The binder, a nanobody, covered a helical face of bacterial ribosome-binding factor A and the edge of the neighboring β-sheet. This surface combined charged and small polar side chains with an exposed leucine and a strand backbone open to hydrogen bonding.

Target sequence: MMTHRKERVSSLILREVSEIIERDLQDPRLGFVTVTGVKITSDLRHATIFITVHGTEEERKETLAVLNSARGYIRREFGRRVRLKYTPEIDFEYDNTFEEMERINKLFESLEENGG

Starting nanobody: EVQLLESGGGLVQPGGSLRLSCAASGRSDSILVLAWFRQAPGKERELVSEIDDNGRITYADSVKGRFTISRDNSKNTLYLQMNSLKPEDTAVYYCNAIVVIDDIVRLYWGQGTLVTVSS

Predicted complex (target, then binder):
Amino acid sequence: MMTHRKERVSSLILREVSEIIERDLQDPRLGFVTVTGVKITSDLRHATIFITVHGTEEERKETLAVLNSARGYIRREFGRRVRLKYTPEIDFEYDNTFEEMERINKLFESLEENGG
Amino acid sequence: EVQLLESGGGLVQPGGSLRLSCAASGRSDSILVLAWFRQAPGKERELVSEIDDNGRITYADSVKGRFTISRDNSKNTLYLQMNSLKPEDTAVYYCNAIVVIDDIVRLYWGQGTLVTVSS
Repeated sequence: MMTHRKERVSSLILREVSEIIERDLQDPRLGFVTVTGVKITSDLRHATIFITVHGTEEERKETLAVLNSARGYIRREFGRRVRLKYTPEIDFEYDNTFEEMERINKLFESLEENGG
Repeated sequence: EVQLLESGGGLVQPGGSLRLSCAASGRSDSILVLAWFRQAPGKERELVSEIDDNGRITYADSVKGRFTISRDNSKNTLYLQMNSLKPEDTAVYYCNAIVVIDDIVRLYWGQGTLVTVSS
């Protein structure tokens, strides 16, 4: 019952913020953004929204800066669409899971060659 | 991580039926929502139906009474039975999952399966 509250709010943020970025946030500086995950604090007051951006590292940094500068607008639009008792503050971060796995895979390949 | 593989799309006459399947594989701590979305040519992607981890089911008004969502937890497979199909049901249908992995709620999409309803 209460054990799903964080997850339910997180899934709601994930869906609504994705839609806001895709359909309502018309900033020409934004790259191709995908929301990949949400983590929320236990008190439901702060949410970290993970994103990926197709493009160069500089484009990723610029897009992240634009999204974080627009946090207030995105939070207000989310709050209008979803009637939560308390609308959480939001922050955007890169989801670098793919890059971490690629590094780990290359490390394992190196160890196998040296071990052989 | 989770992979979703849809099947069952095709060409059908108005009034016909199709059953879509979505096989989910990969590791997650829990599955919160399984859903079908569709995107018709020139339109935005829209929710068709979803089932949550409490068994609560939601349908878009346009498909109520004609479509039935179900899941087989033993096979991690989501189904959409589509009856009384209409030309406006023509779309690419996507499987969607919202899951928990390491205290992070994540969303996954399948590649989609095309449904064409033609007179």

All structures were predicted, and each outcome came from comparing modelled interfaces, not from measurement. Numbering is sequential along each chain, not by an antibody scheme, and residues are the binder's unless labelled as the target's.

## Trial 1

Leu32Asn, Asn96Tyr, Ile104Tyr and Val105His together lowered predicted affinity sharply, so the starting nanobody remained the working design. Leu32 and Val105 had rested against target Glu7, and Ile104 against the target's sheet. Added polarity or bulk may have spoiled these fits, but the variant could not be placed reliably.

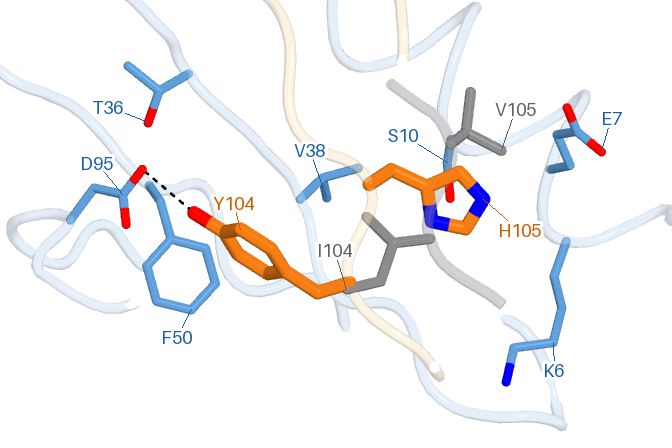
Val105His and Ile104Tyr near target Glu7, Val38 and Phe50, with old side chains gray, new ones orange and target residues blue. Only one of the repeated predictions is pictured each time, with dashes for its possible hydrogen bonds; the text goes by what most predictions agree on, which may be fewer bonds.

## Trial 2

The variant with Asn96Ser, Asp103Ser, Val105Ile and Leu107Ile scored far below the working design. Serine could not keep Asp103's salt bridge to target Lys6, and changed branching at 107 may have disturbed contact with target Leu14. No dependable binding geometry emerged to separate these possibilities.

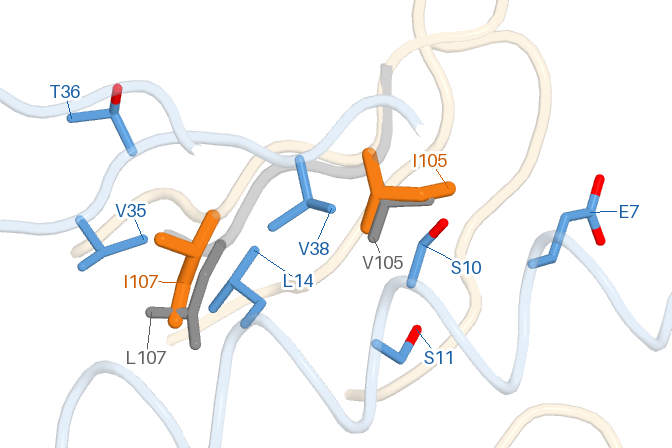
Val105Ile and Leu107Ile beside target Ser10, Leu14 and Val38.

## Trial 3

Ile104Val with Arg106Gln made a much poorer predicted binder. The first shortened a side chain lying against target Gly37, Lys39 and Phe50, and the second removed the charge paired with target Asp95. Either loss could explain why the nanobody's placement became uncertain.

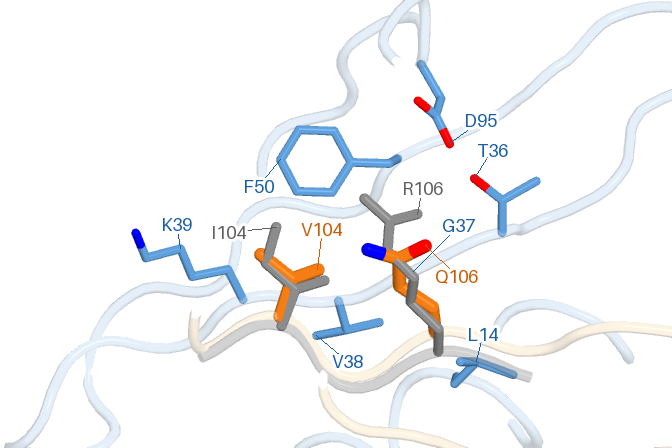
Ile104Val and Arg106Gln with target Lys39, Phe50 and Asp95.

## Trial 4

With Val33Ile and Val105Tyr, the modelled interaction got stronger, and both entered the working design. Tyr105, in CDR3, kept the backbone hydrogen bond to target Val38 and lay along target Lys6, Glu7 and Ser10, whereas valine had met Glu7, Ser10 and Ser11. Ile33 only grazed the helix. Elsewhere, Leu107 gained contact with target Arg15, while Val100 left target Glu7. The broad ring plausibly covered the aliphatic stems of lysine and glutamate better, although neither substitution was tested alone.

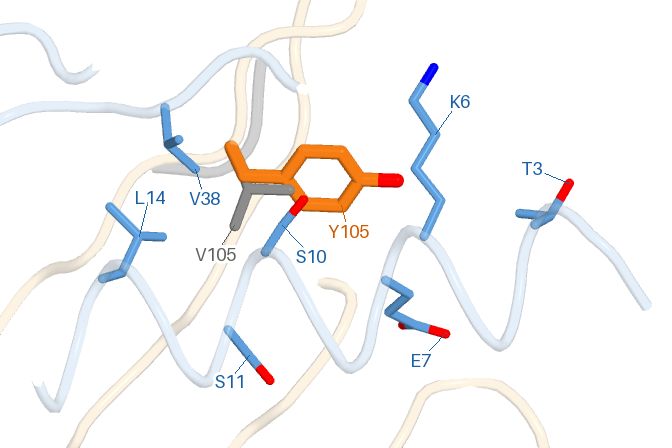
Val105Tyr among target Lys6, Glu7, Ser10 and Val38.

## Trial 5

Ile33Val, Glu50Asp, Arg56Leu and Ile104Leu decreased predicted affinity. The shorter Asp50 still paired with target Arg15, but that arginine lost its hydrogen bond from Asn96 and its contact with Leu107. Leu104 kept target Phe50 and let go of target Lys39, while positions 33 and 56 changed little. These losses apparently outweighed new contacts elsewhere.

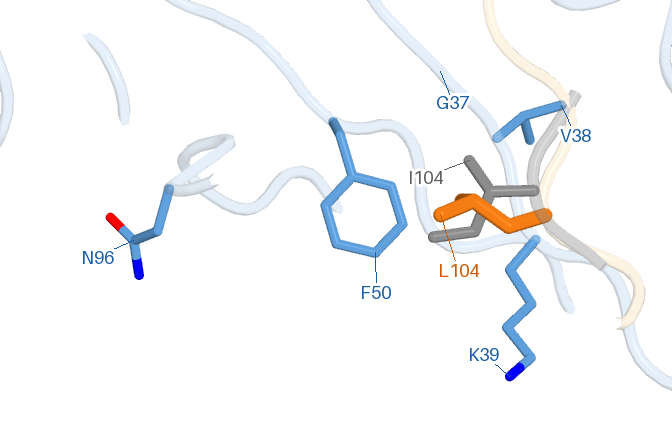
Ile104Leu next to target Lys39 and Phe50.

## Trial 6

After Asp103Ser and Tyr105Pro, the modelled interaction was weaker. The nanobody shifted, and the salt bridge to target Lys6 disappeared. Proline retained the backbone bond to target Val38 and contact with target Ser10, but not the ring's reach to target Lys6 and Glu7, suggesting a looser hold on the helix.

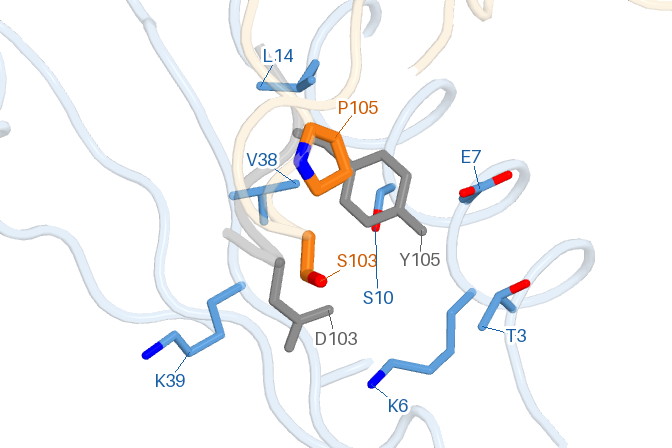
Tyr105Pro and Asp103Ser facing target Lys6, Glu7 and Ser10.

## Trial 7

Combining Ile33Tyr, Arg56Glu, Ile98Asp and Leu107Tyr caused a large decrease in predicted affinity. Ile98 had lain against target Ser11 and Arg15, and Leu107 against target Leu14 and Arg15. A carboxylate or bulky ring may have suited this snug patch poorly, though the modelled complex was too uncertain to tell.

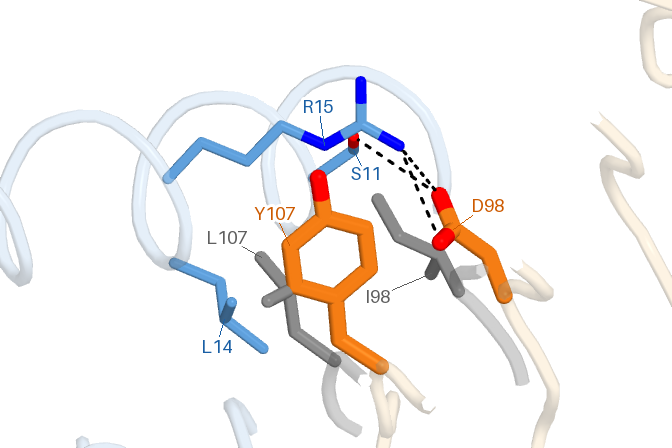
Leu107Tyr and Ile98Asp around target Ser11, Leu14 and Arg15.

## Trial 8

Arg106Thr alone scored far below the working design. Threonine could not reproduce the salt bridge to target Asp95, and no reliable docking remained. The cause might have been lost charge, shorter reach or the effect of β-branching on CDR3.

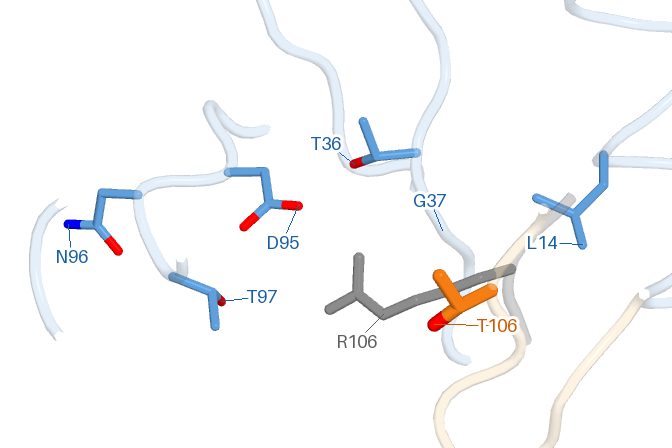
Arg106Thr near target Thr36, Gly37 and Asp95.

## Trial 9

Asp52Thr and Ile98Lys gave a poorer predicted binder. Position 52 made no lasting contact before or after, but Lys98 gave up isoleucine's contact with target Arg15. The nanobody moved, separating Phe37 and Glu50 from that arginine too. Repulsion between the positive side chains was a likely cause.

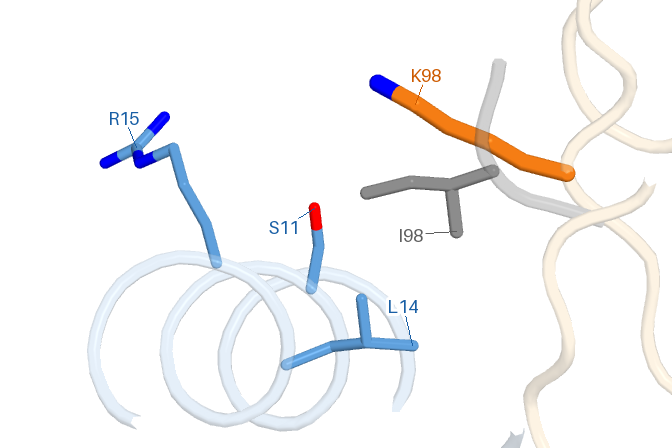
Ile98Lys beside target Ser11, Leu14 and Arg15.

## Trial 10

When Ile98Lys was paired with Asp52Ser, predicted affinity was again lower than the working design's. Neither new residue held the target, and the nanobody shifted with the same losses at target Arg15. The repetition pointed to lysine, although both trials also removed Asp52.

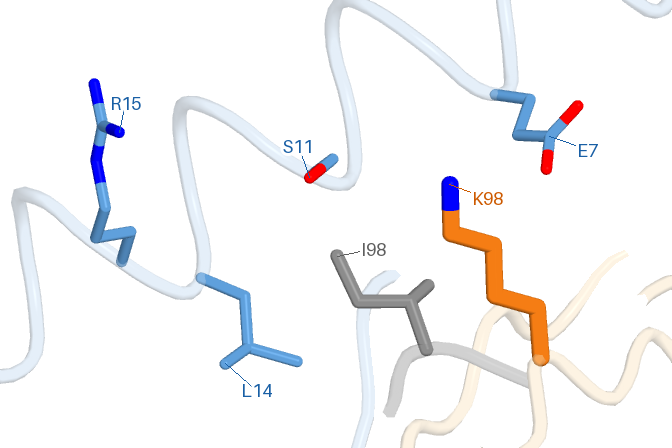
Ile98Lys with target Glu7, Ser11, Leu14 and Arg15.

## Trial 11

Leu32Phe, Ile33Val, Glu50Ser and Asp52Thr greatly weakened the modelled interaction. Serine lacked the charge that had tied Glu50 to target Arg15, and phenylalanine added bulk beside target Glu7. The missing salt bridge was a reasonable suspect, but there was no trustworthy arrangement to inspect.

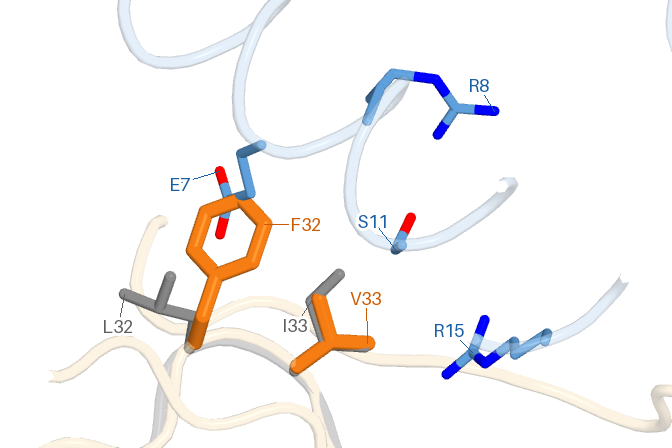
Leu32Phe and Ile33Val near target Glu7, Ser11 and Arg15, with the variant laid onto the earlier design's pose.

## Trial 12

With Ala35Trp and Arg56Trp, predicted affinity fell steeply. Ala35 had just reached target Arg15, whereas Arg56 had no persistent partner. Tryptophan at 35 may have crowded the target arginine, but the nanobody's uncertain position left this unresolved.

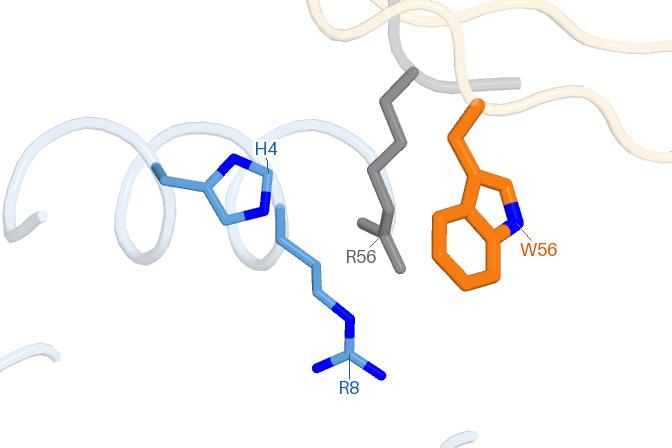
Arg56Trp near target His4 and Arg8.

## Trial 13

Leu107Met increased predicted affinity and was carried forward. Methionine met target Leu14 and Arg15 just as leucine had, so the contacts did not explain the gain. Its flexible, unbranched chain may have settled more closely against the same surface.

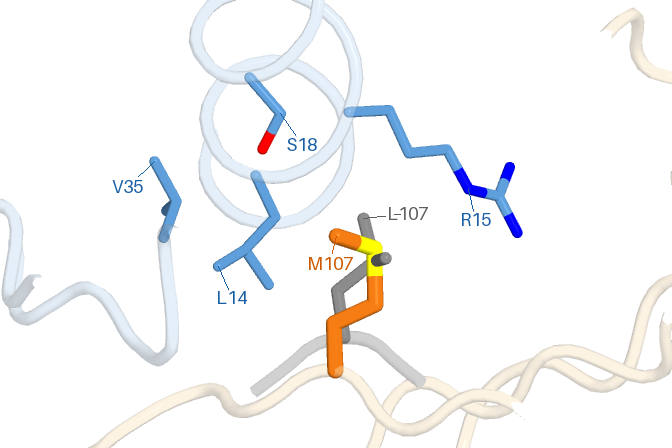
Leu107Met alongside target Leu14, Arg15, Ser18 and Val35.

## Trial 14

Leu32Phe plus Asn96Asp scored below the updated working design. Phe32 stayed against target Glu7, and Asp96 turned a hydrogen bond with target Arg15 into a salt bridge, so no lost contact accounted for the result. Burying another carboxylate near Glu50 may have been costly, or the ring may have fitted less well.

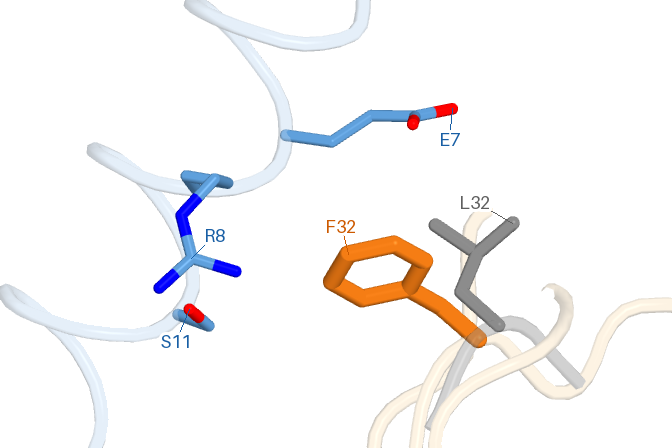
Leu32Phe beside target Glu7, Arg8 and Ser11.

## Trial 15

The single substitution Asp103Gly weakened the modelled interaction. Glycine gave up the salt bridge to target Lys6 and merely brushed target Val38 and Lys39. A new hydrogen bond from Arg106 to target Thr97 did not compensate. The charge pair probably mattered, though glycine could also have loosened the loop.

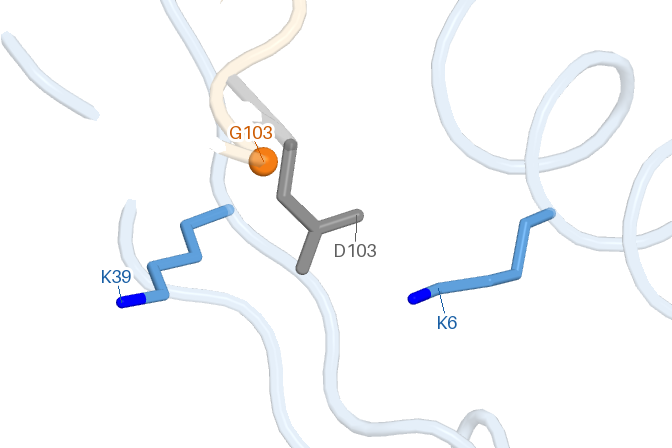
Asp103Gly with target Lys6 and Lys39.

## Trial 16

Asn54His, Asn96His, Asp103Ser and Ile104Leu produced a poorer predicted binder. His54 gained a hydrogen bond to target His4, His96 kept one to target Arg15, and Leu104 added contact with target Val38. Ser103, however, lost the link to target Lys6, which may have cost more than the additions returned.

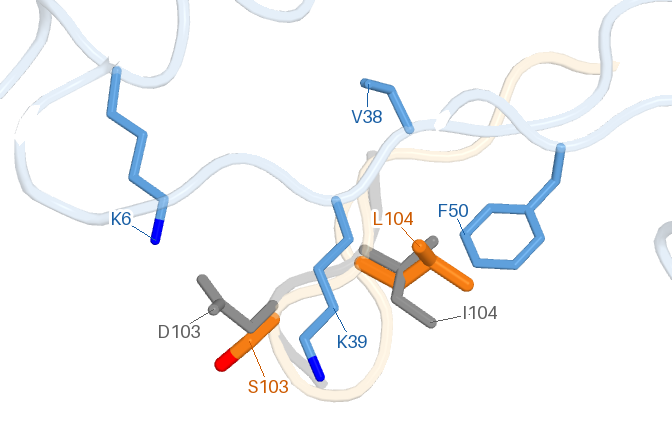
Ile104Leu and Asp103Ser near target Lys6, Val38, Lys39 and Phe50.

## Trial 17

With Ser30Gly, Asp53His, Ile101Phe and Arg106Tyr, predicted affinity was higher, and all four were kept. His53 removed a negative charge close to target Glu7, probably easing repulsion, while positions 30 and 101 remained without stable contacts. Tyr106 traded the salt bridge to target Asp95 for light contact with target Leu14, Thr36 and Gly37, and Met107 gained a backbone hydrogen bond to target Thr36. No substitution could be credited alone, but the salt bridge was dispensable in this combination.

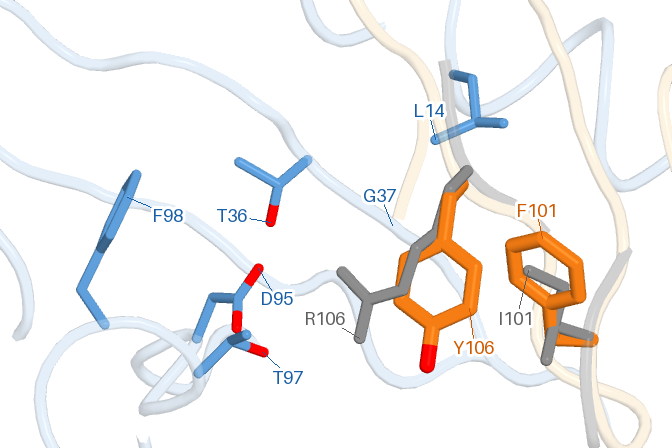
Arg106Tyr and Ile101Phe with target Leu14, Thr36, Gly37 and Asp95.

## The final design and the target's preferences

Trial 17 gave the best design, which scored far above the start. It carried Ser30Gly, Val33Ile, Asp53His, Ile101Phe, Val105Tyr, Arg106Tyr and Leu107Met.

Final nanobody: EVQLLESGGGLVQPGGSLRLSCAASGRSDGILILAWFRQAPGKERELVSEIDHNGRITYADSVKGRFTISRDNSKNTLYLQMNSLKPEDTAVYYCNAIVVFDDIYYMYWGQGTLVTVSS

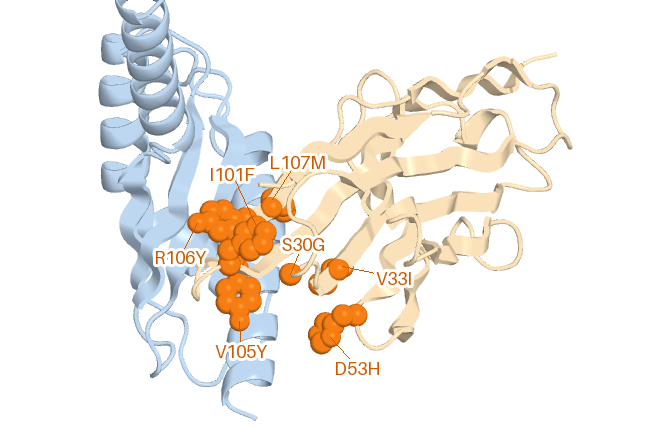
The final complex, with the target pale blue, the binder pale orange and side chains that differ from the start as orange spheres.

The predictions favored a CDR3 that hydrogen-bonded through its backbone to target Thr36 and Val38 while its side chains covered the helix. That meant an aromatic Tyr105 along target Lys6, Glu7 and Ser10, with nonpolar Ile98 and flexible Met107 around target Leu14. Aliphatic Leu32 and Ile104 lay against target Glu7 and Lys39, respectively. Position 106 fared best with a large side chain, arginine or tyrosine.

Around this core, the favored designs met the target's positive charges with acids: Asp103 at target Lys6, Glu50 at target Arg15 and framework Glu44 at target Arg23. Phe37 and neutral Asn96 further enclosed target Arg15. The predictions argued against removing the acid at 103 or placing threonine at 106. Less directly, since these substitutions came in groups, they disfavored charge at 98, proline at 105, bulk at 35 and an acid at 53 facing target Glu7.